User: The target is a DUF4142 domain-containing protein from Pandoraea.

Target sequence: MYSRMTKVHGACVLSAALMASPFAIAQELPKGEPGQGGGTDQASPTAGVEVTQATPKATRTAQPSAGIDVEFVDKAQKAGKAEVQASQVAVQRSSNPAVKRFAQQMVKDHSKANEALRQLGAQKGVSVPNDAAVDPDIEALKSKKGREFDVAYMALAGPEAHEKAVTLFQTESEKGQDPDLKAFATKTLPTLRHHLSEAREVSAKVEMGK

Starting minibinder sequence: QSDKSFDDRFDRAMQEAQDRKAAAKAALGGSDDDEIDDRLQDLFDRLEQEAKERLFAEENFFERYQ

Expert: All structures and binding effects here are model predictions, not experimental findings.

User: What is the binder edit F62W likely to do to binding?

Expert: Likely diminish it, so the starting design remains the parent, the best design so far. The binder's loop residue F62 rests against target A116 and L120, while the variant has no reliable pose. Tryptophan may be too bulky for this hydrophobic patch.

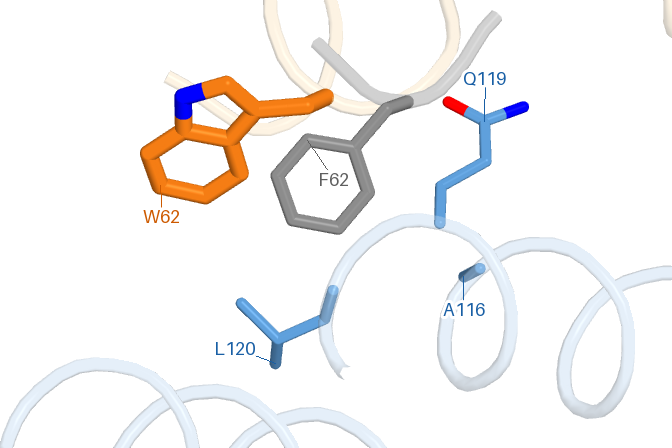
F62W overlaid on the parent's pose, with the old side chain gray, the new one orange, and target A116, Q119 and L120 blue. Here and below, any dashes link polar atoms that lie close in one sampled model; some don't hold up in repeat predictions, and the text doesn't count them.

User: What is the expected effect of S5E?

Expert: It is expected to diminish binding greatly. S5, in the binder's first helix, has no lasting target contact, so the contacts don't explain why the variant cannot be confidently placed.

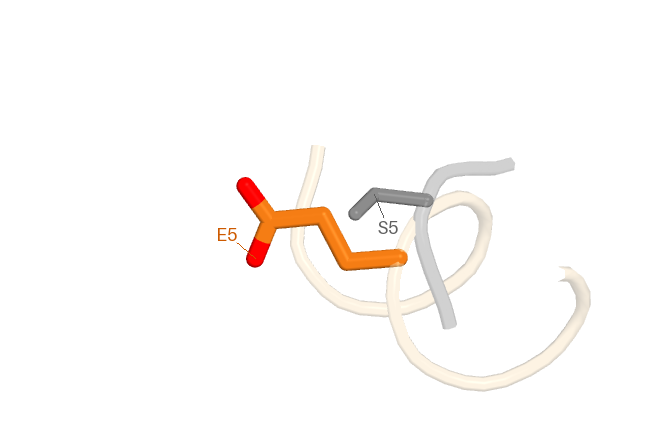
S5E, with no target residue near enough to draw.

User: Does F56A make the binder bind better?

Expert: No, predicted binding is far worse. F56, in the binder's second helix, lies against target S111, K112 and E115. Alanine probably leaves that surface uncovered, and the pose becomes uncertain.

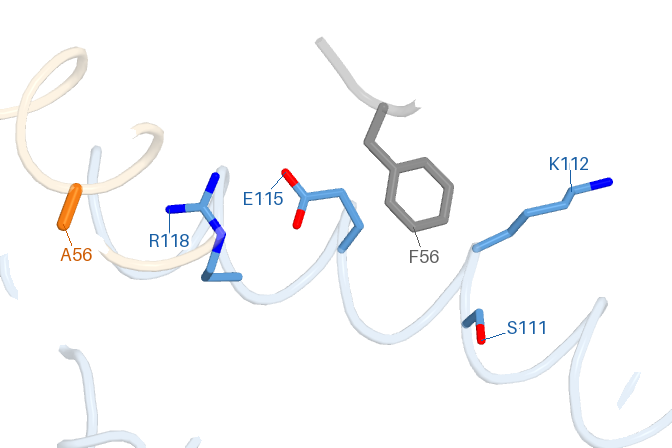
F56A on the parent's pose, with target S111, K112, E115 and R118.

User: Does D37L give better affinity than the parent has?

Expert: No, much poorer modelled affinity, with no dependable pose. In this parent, D37 on the second helix has no steady target partner, so no lost contact accounts for the drop.

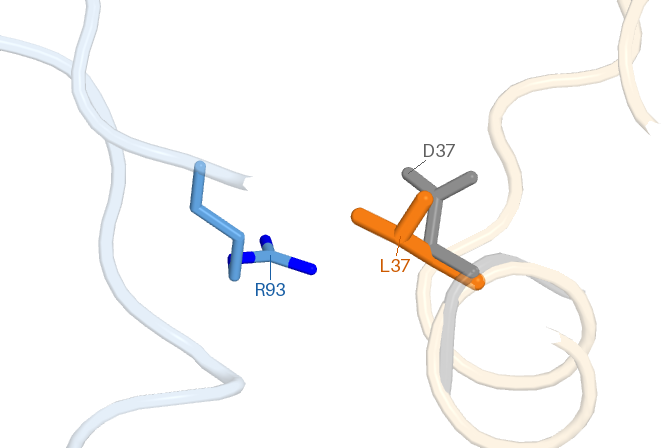
D37L on the parent's pose, with target R93.

User: Is Q41G a gain-of-affinity edit?

Expert: No, predicted affinity is about unchanged, and the parent stays. Q41, on the binder's second helix, touches target Q92. Glycine gives up that contact and the pose shifts, which may offset the loss.

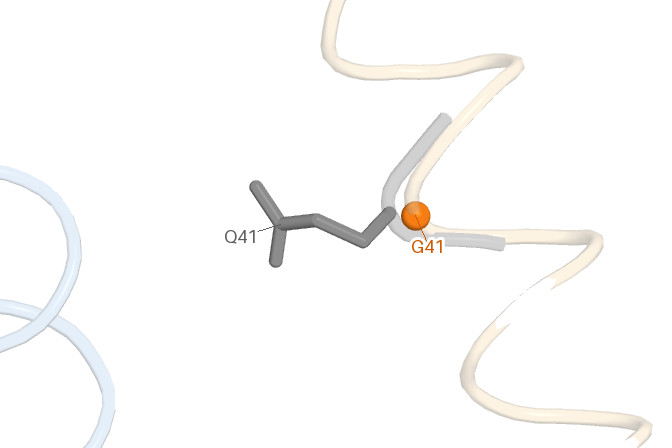
Q41G, with the parent laid onto the new pose and no target residue close enough to draw.

User: What is K4E likely to do to binding?

Expert: Likely diminish it sharply. K4, in the binder's first helix, makes no stable target contact, yet reversing its charge leaves no trustworthy pose. The contacts offer no reason.

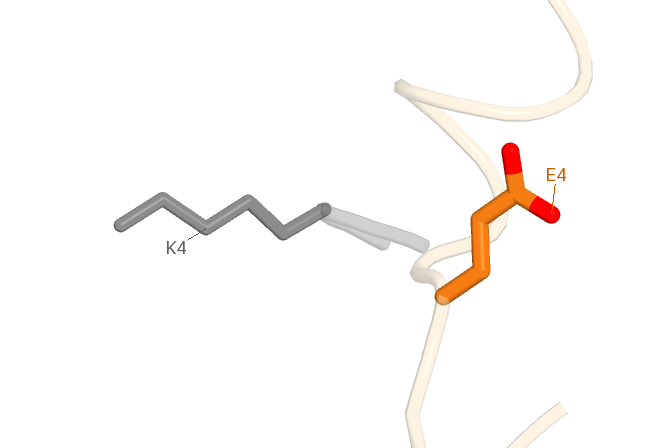
K4E on the parent's pose, with no target residue in drawing range.

User: What effect is expected from F6K?

Expert: Much weaker binding is expected, with an unresolved pose. The binder's F6, in the first helix, leans on target K112. Lysine replaces that aromatic contact with a positive charge that K112 may repel.

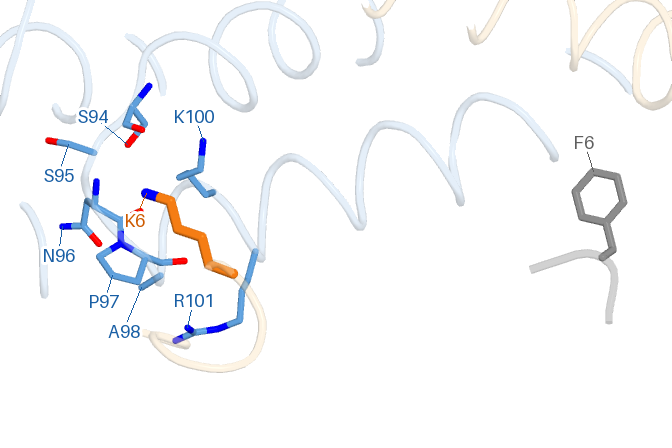
F6K on the parent's pose, with target residues including N96, P97, K100 and R101.

User: Does D33S improve binding?

Expert: No, computed binding falls steeply. The binder's loop residue D33 has no persistent target contact, and the serine variant has no convincing placement. The contacts leave this unexplained.

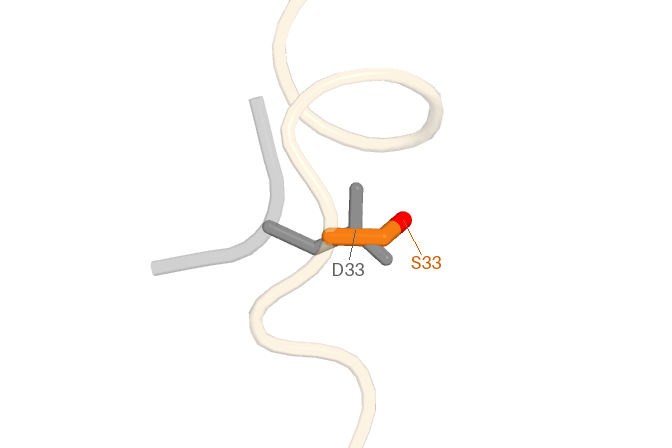
D33S on the parent's pose, with no target residue near enough to show.

User: Does Y65A beat the parent's affinity?

Expert: No, predicted affinity is far poorer. The binder's loop residue Y65 nestles against target K112, A113, A116 and F184 and hydrogen-bonds to T188. Alanine lacks both ring and hydroxyl, plausibly why no reliable pose emerges.

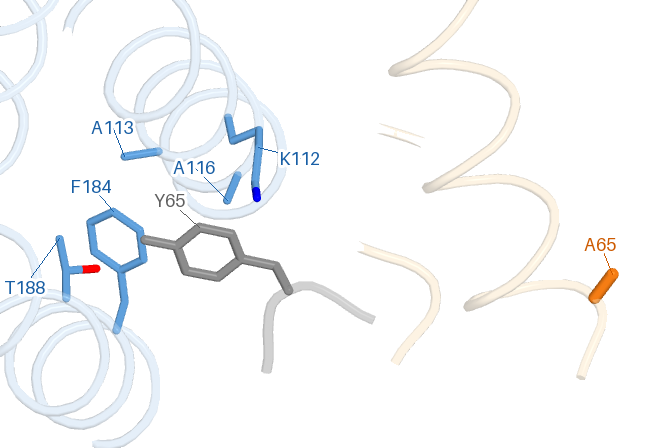
Y65A on the parent's pose, with target K112, A113, A116, F184 and T188.

User: Is Y65W a gain-of-affinity edit?

Expert: No, it greatly reduces modelled affinity, again leaving the pose uncertain. Tryptophan is aromatic but larger, and has no hydroxyl to offer target T188. Together, the two steps suggest that this site suits tyrosine's particular shape and polarity.

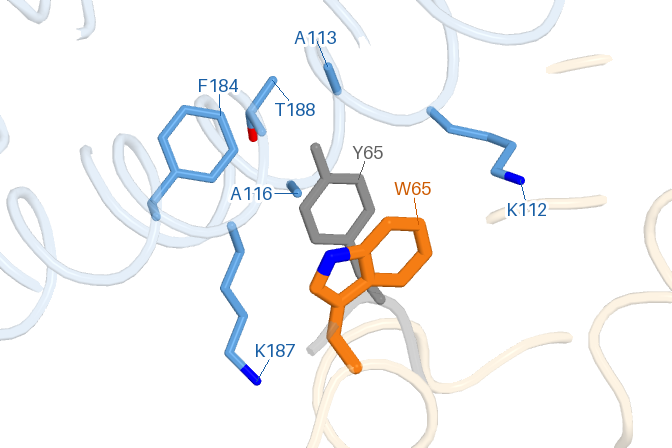
Y65W on the parent's pose, with target K112, A113, A116, F184, K187 and T188.

User: What is F56M likely to do?

Expert: Likely diminish binding severely, with no dependable pose. Methionine is hydrophobic but flexible. Since alanine also fares poorly, target S111, K112 and E115 seem to favor a broad, flat ring.

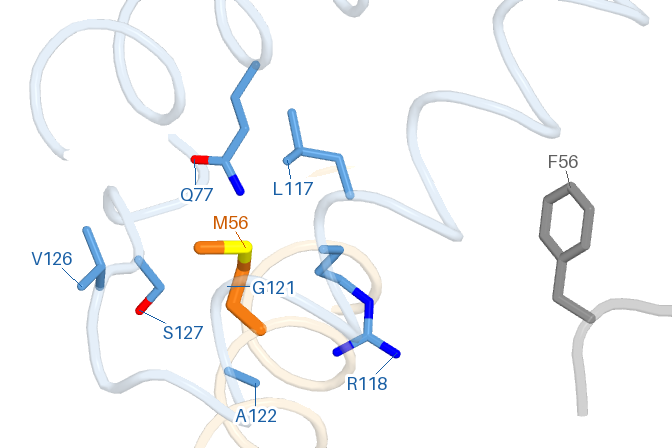
F56M on the parent's pose, with target residues including L117, R118, G121 and A122.

User: What is the expected effect of E48M?

Expert: It is expected to enhance binding greatly, and this variant becomes the parent. E48, on the binder's second helix, hydrogen-bonds to target Q88, whereas methionine packs against it. Elsewhere, binder M14 gains contact with target Q104 and V107, and binder Q41 gains a hydrogen bond to the backbone of target Q88. An uncharged side chain is probably easier to bury here, letting both helices settle against the target.

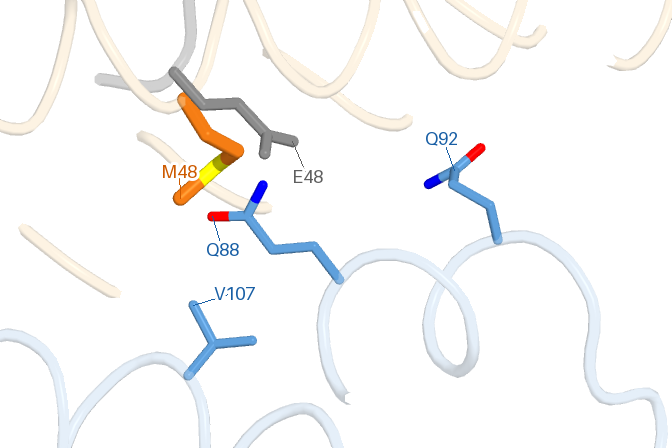
E48M, with target Q88, Q92 and V107.

User: Does D45N make this parent bind better?

Expert: No, predicted binding stays about the same, so the edit is not kept. Both aspartate and asparagine at this second-helix position hydrogen-bond to target Q88, suggesting that the charge is dispensable.

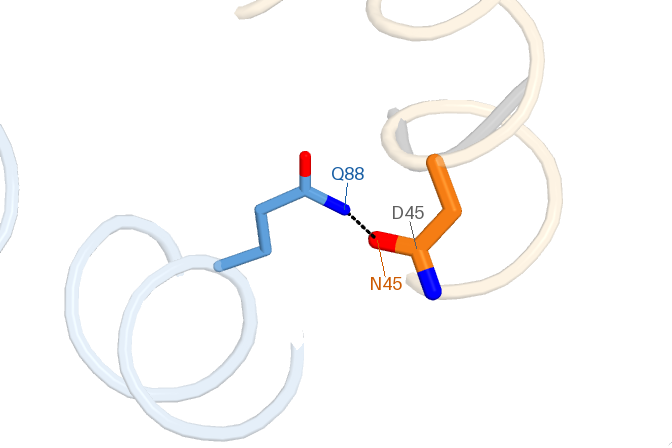
D45N, with target Q88.

User: Does S5E give better affinity on the parent carrying E48M?

Expert: No, computed affinity is about equal, and the parent stays. Neither side chain holds a target contact. The earlier penalty is absent, perhaps because the improved interface better tolerates peripheral changes.

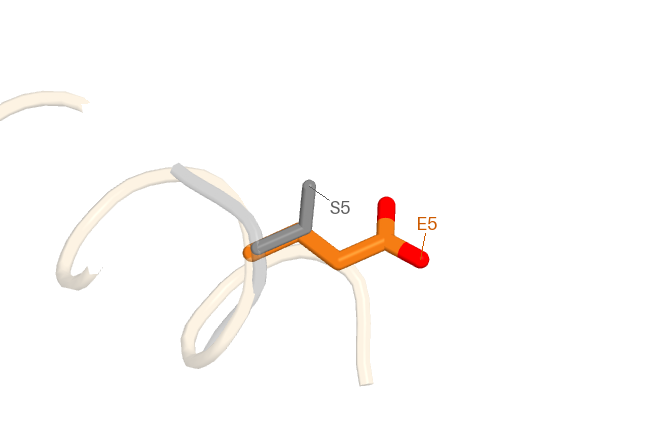
S5E, with the parent laid onto the new pose and no target residue close enough to show.

User: Is K52E a gain-of-affinity edit?

Expert: No, it reduces predicted affinity sharply. In this parent, K52 on the second helix hydrogen-bonds to target Q88, while glutamate bonds to target S111 instead. Binder D45 and M48 also lose their contacts with Q88, so lysine may help organize that whole cluster.

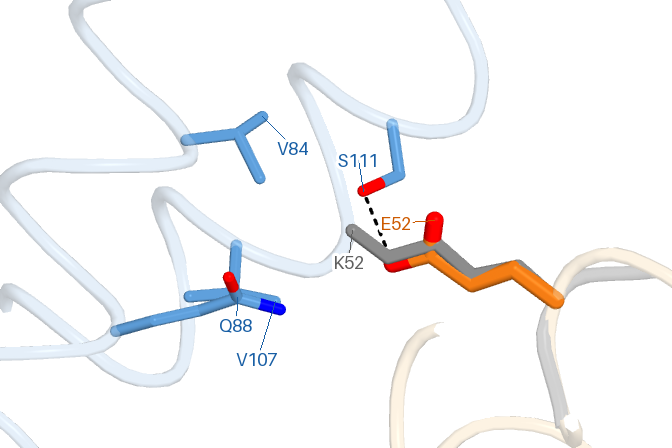
K52E, with target V84, Q88, V107 and S111.

User: What is Q41N likely to do to binding?

Expert: Likely diminish it. Binder Q41 now hydrogen-bonds to the target's Q88 backbone and R93, and sits against its V89 and Q92. Asparagine, one carbon shorter, keeps only the Q92 contact. Binder D45 gains a hydrogen bond to Q92, while binder K21 loses touch with it. Reach appears to matter in this parent, unlike in the starting design, where Q41 does less and glycine is tolerated.

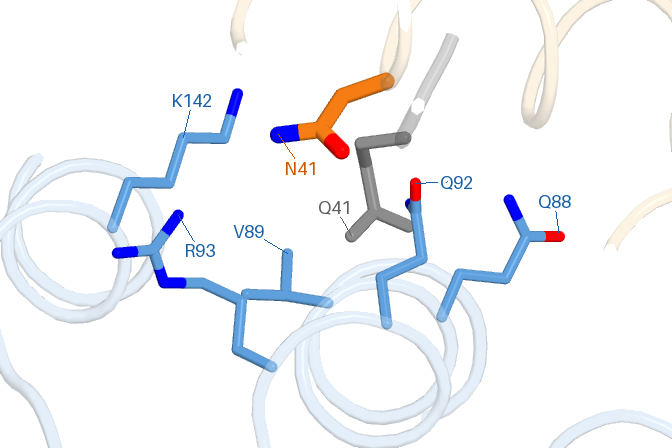
Q41N, with target Q88, V89, Q92, R93 and K142.

User: What is the expected effect of D37L on this parent?

Expert: It is expected to enhance binding, and the edit is kept. Leucine gives up aspartate's salt bridge to target K145 but retains the backbone hydrogen bond to target R93. Farther off, binder F62 gains contact with target A116, and binder Y65 with target K112 and A113, while binder F61 loses a backbone hydrogen bond to target Q119. Better seating of that loop may outweigh the losses. The same edit fares far worse without E48M, so its value depends on the parent.

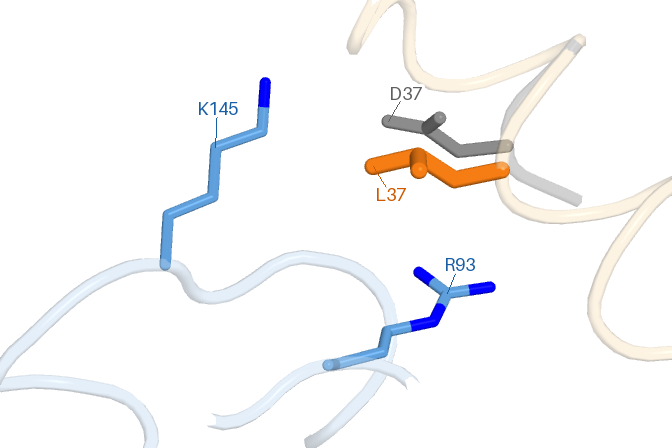
D37L, with target R93 and K145.

User: Which design is best overall?

Expert: The one carrying E48M and D37L, which has a confidently modelled interface and is predicted to bind far better than the start.

Final sequence: QSDKSFDDRFDRAMQEAQDRKAAAKAALGGSDDDEILDRLQDLFDRLMQEAKERLFAEENFFERYQ

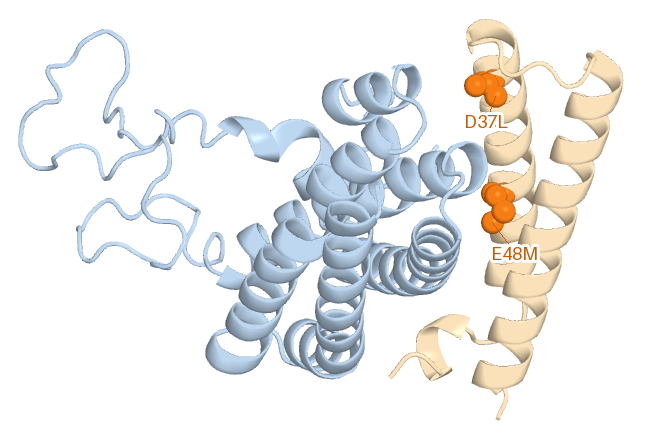
The final complex, with the target pale blue, the binder pale orange, and the side chains from E48M and D37L as orange spheres.

User: What does this target want from a binder?

Expert: The predictions favor aromatic side chains along the target helix from S111 to L120: phenylalanine at binder positions 6, 56 and 62, and tyrosine at 65, which also reaches target F184 and T188. Around target Q88, they favor a binder with methionine at 48, lysine at 52 and the full length of glutamine at 41, while aspartate or asparagine serves at 45. Leucine at 37 is favored only alongside M48.

The modelled interface also uses binder F10, M14, F44 and F61 for packing, and pairs binder D7, D11, D34 and D38 with target K112, K108, K145 and R93, respectively, though no step tests these positions.

The predictions argue against tryptophan at binder positions 62 and 65, removing the rings at 6, 56 and 65, and reversing the charge at 52. K4E and D33S are also disfavored in the starting design, so a position without target contacts is not automatically safe to change.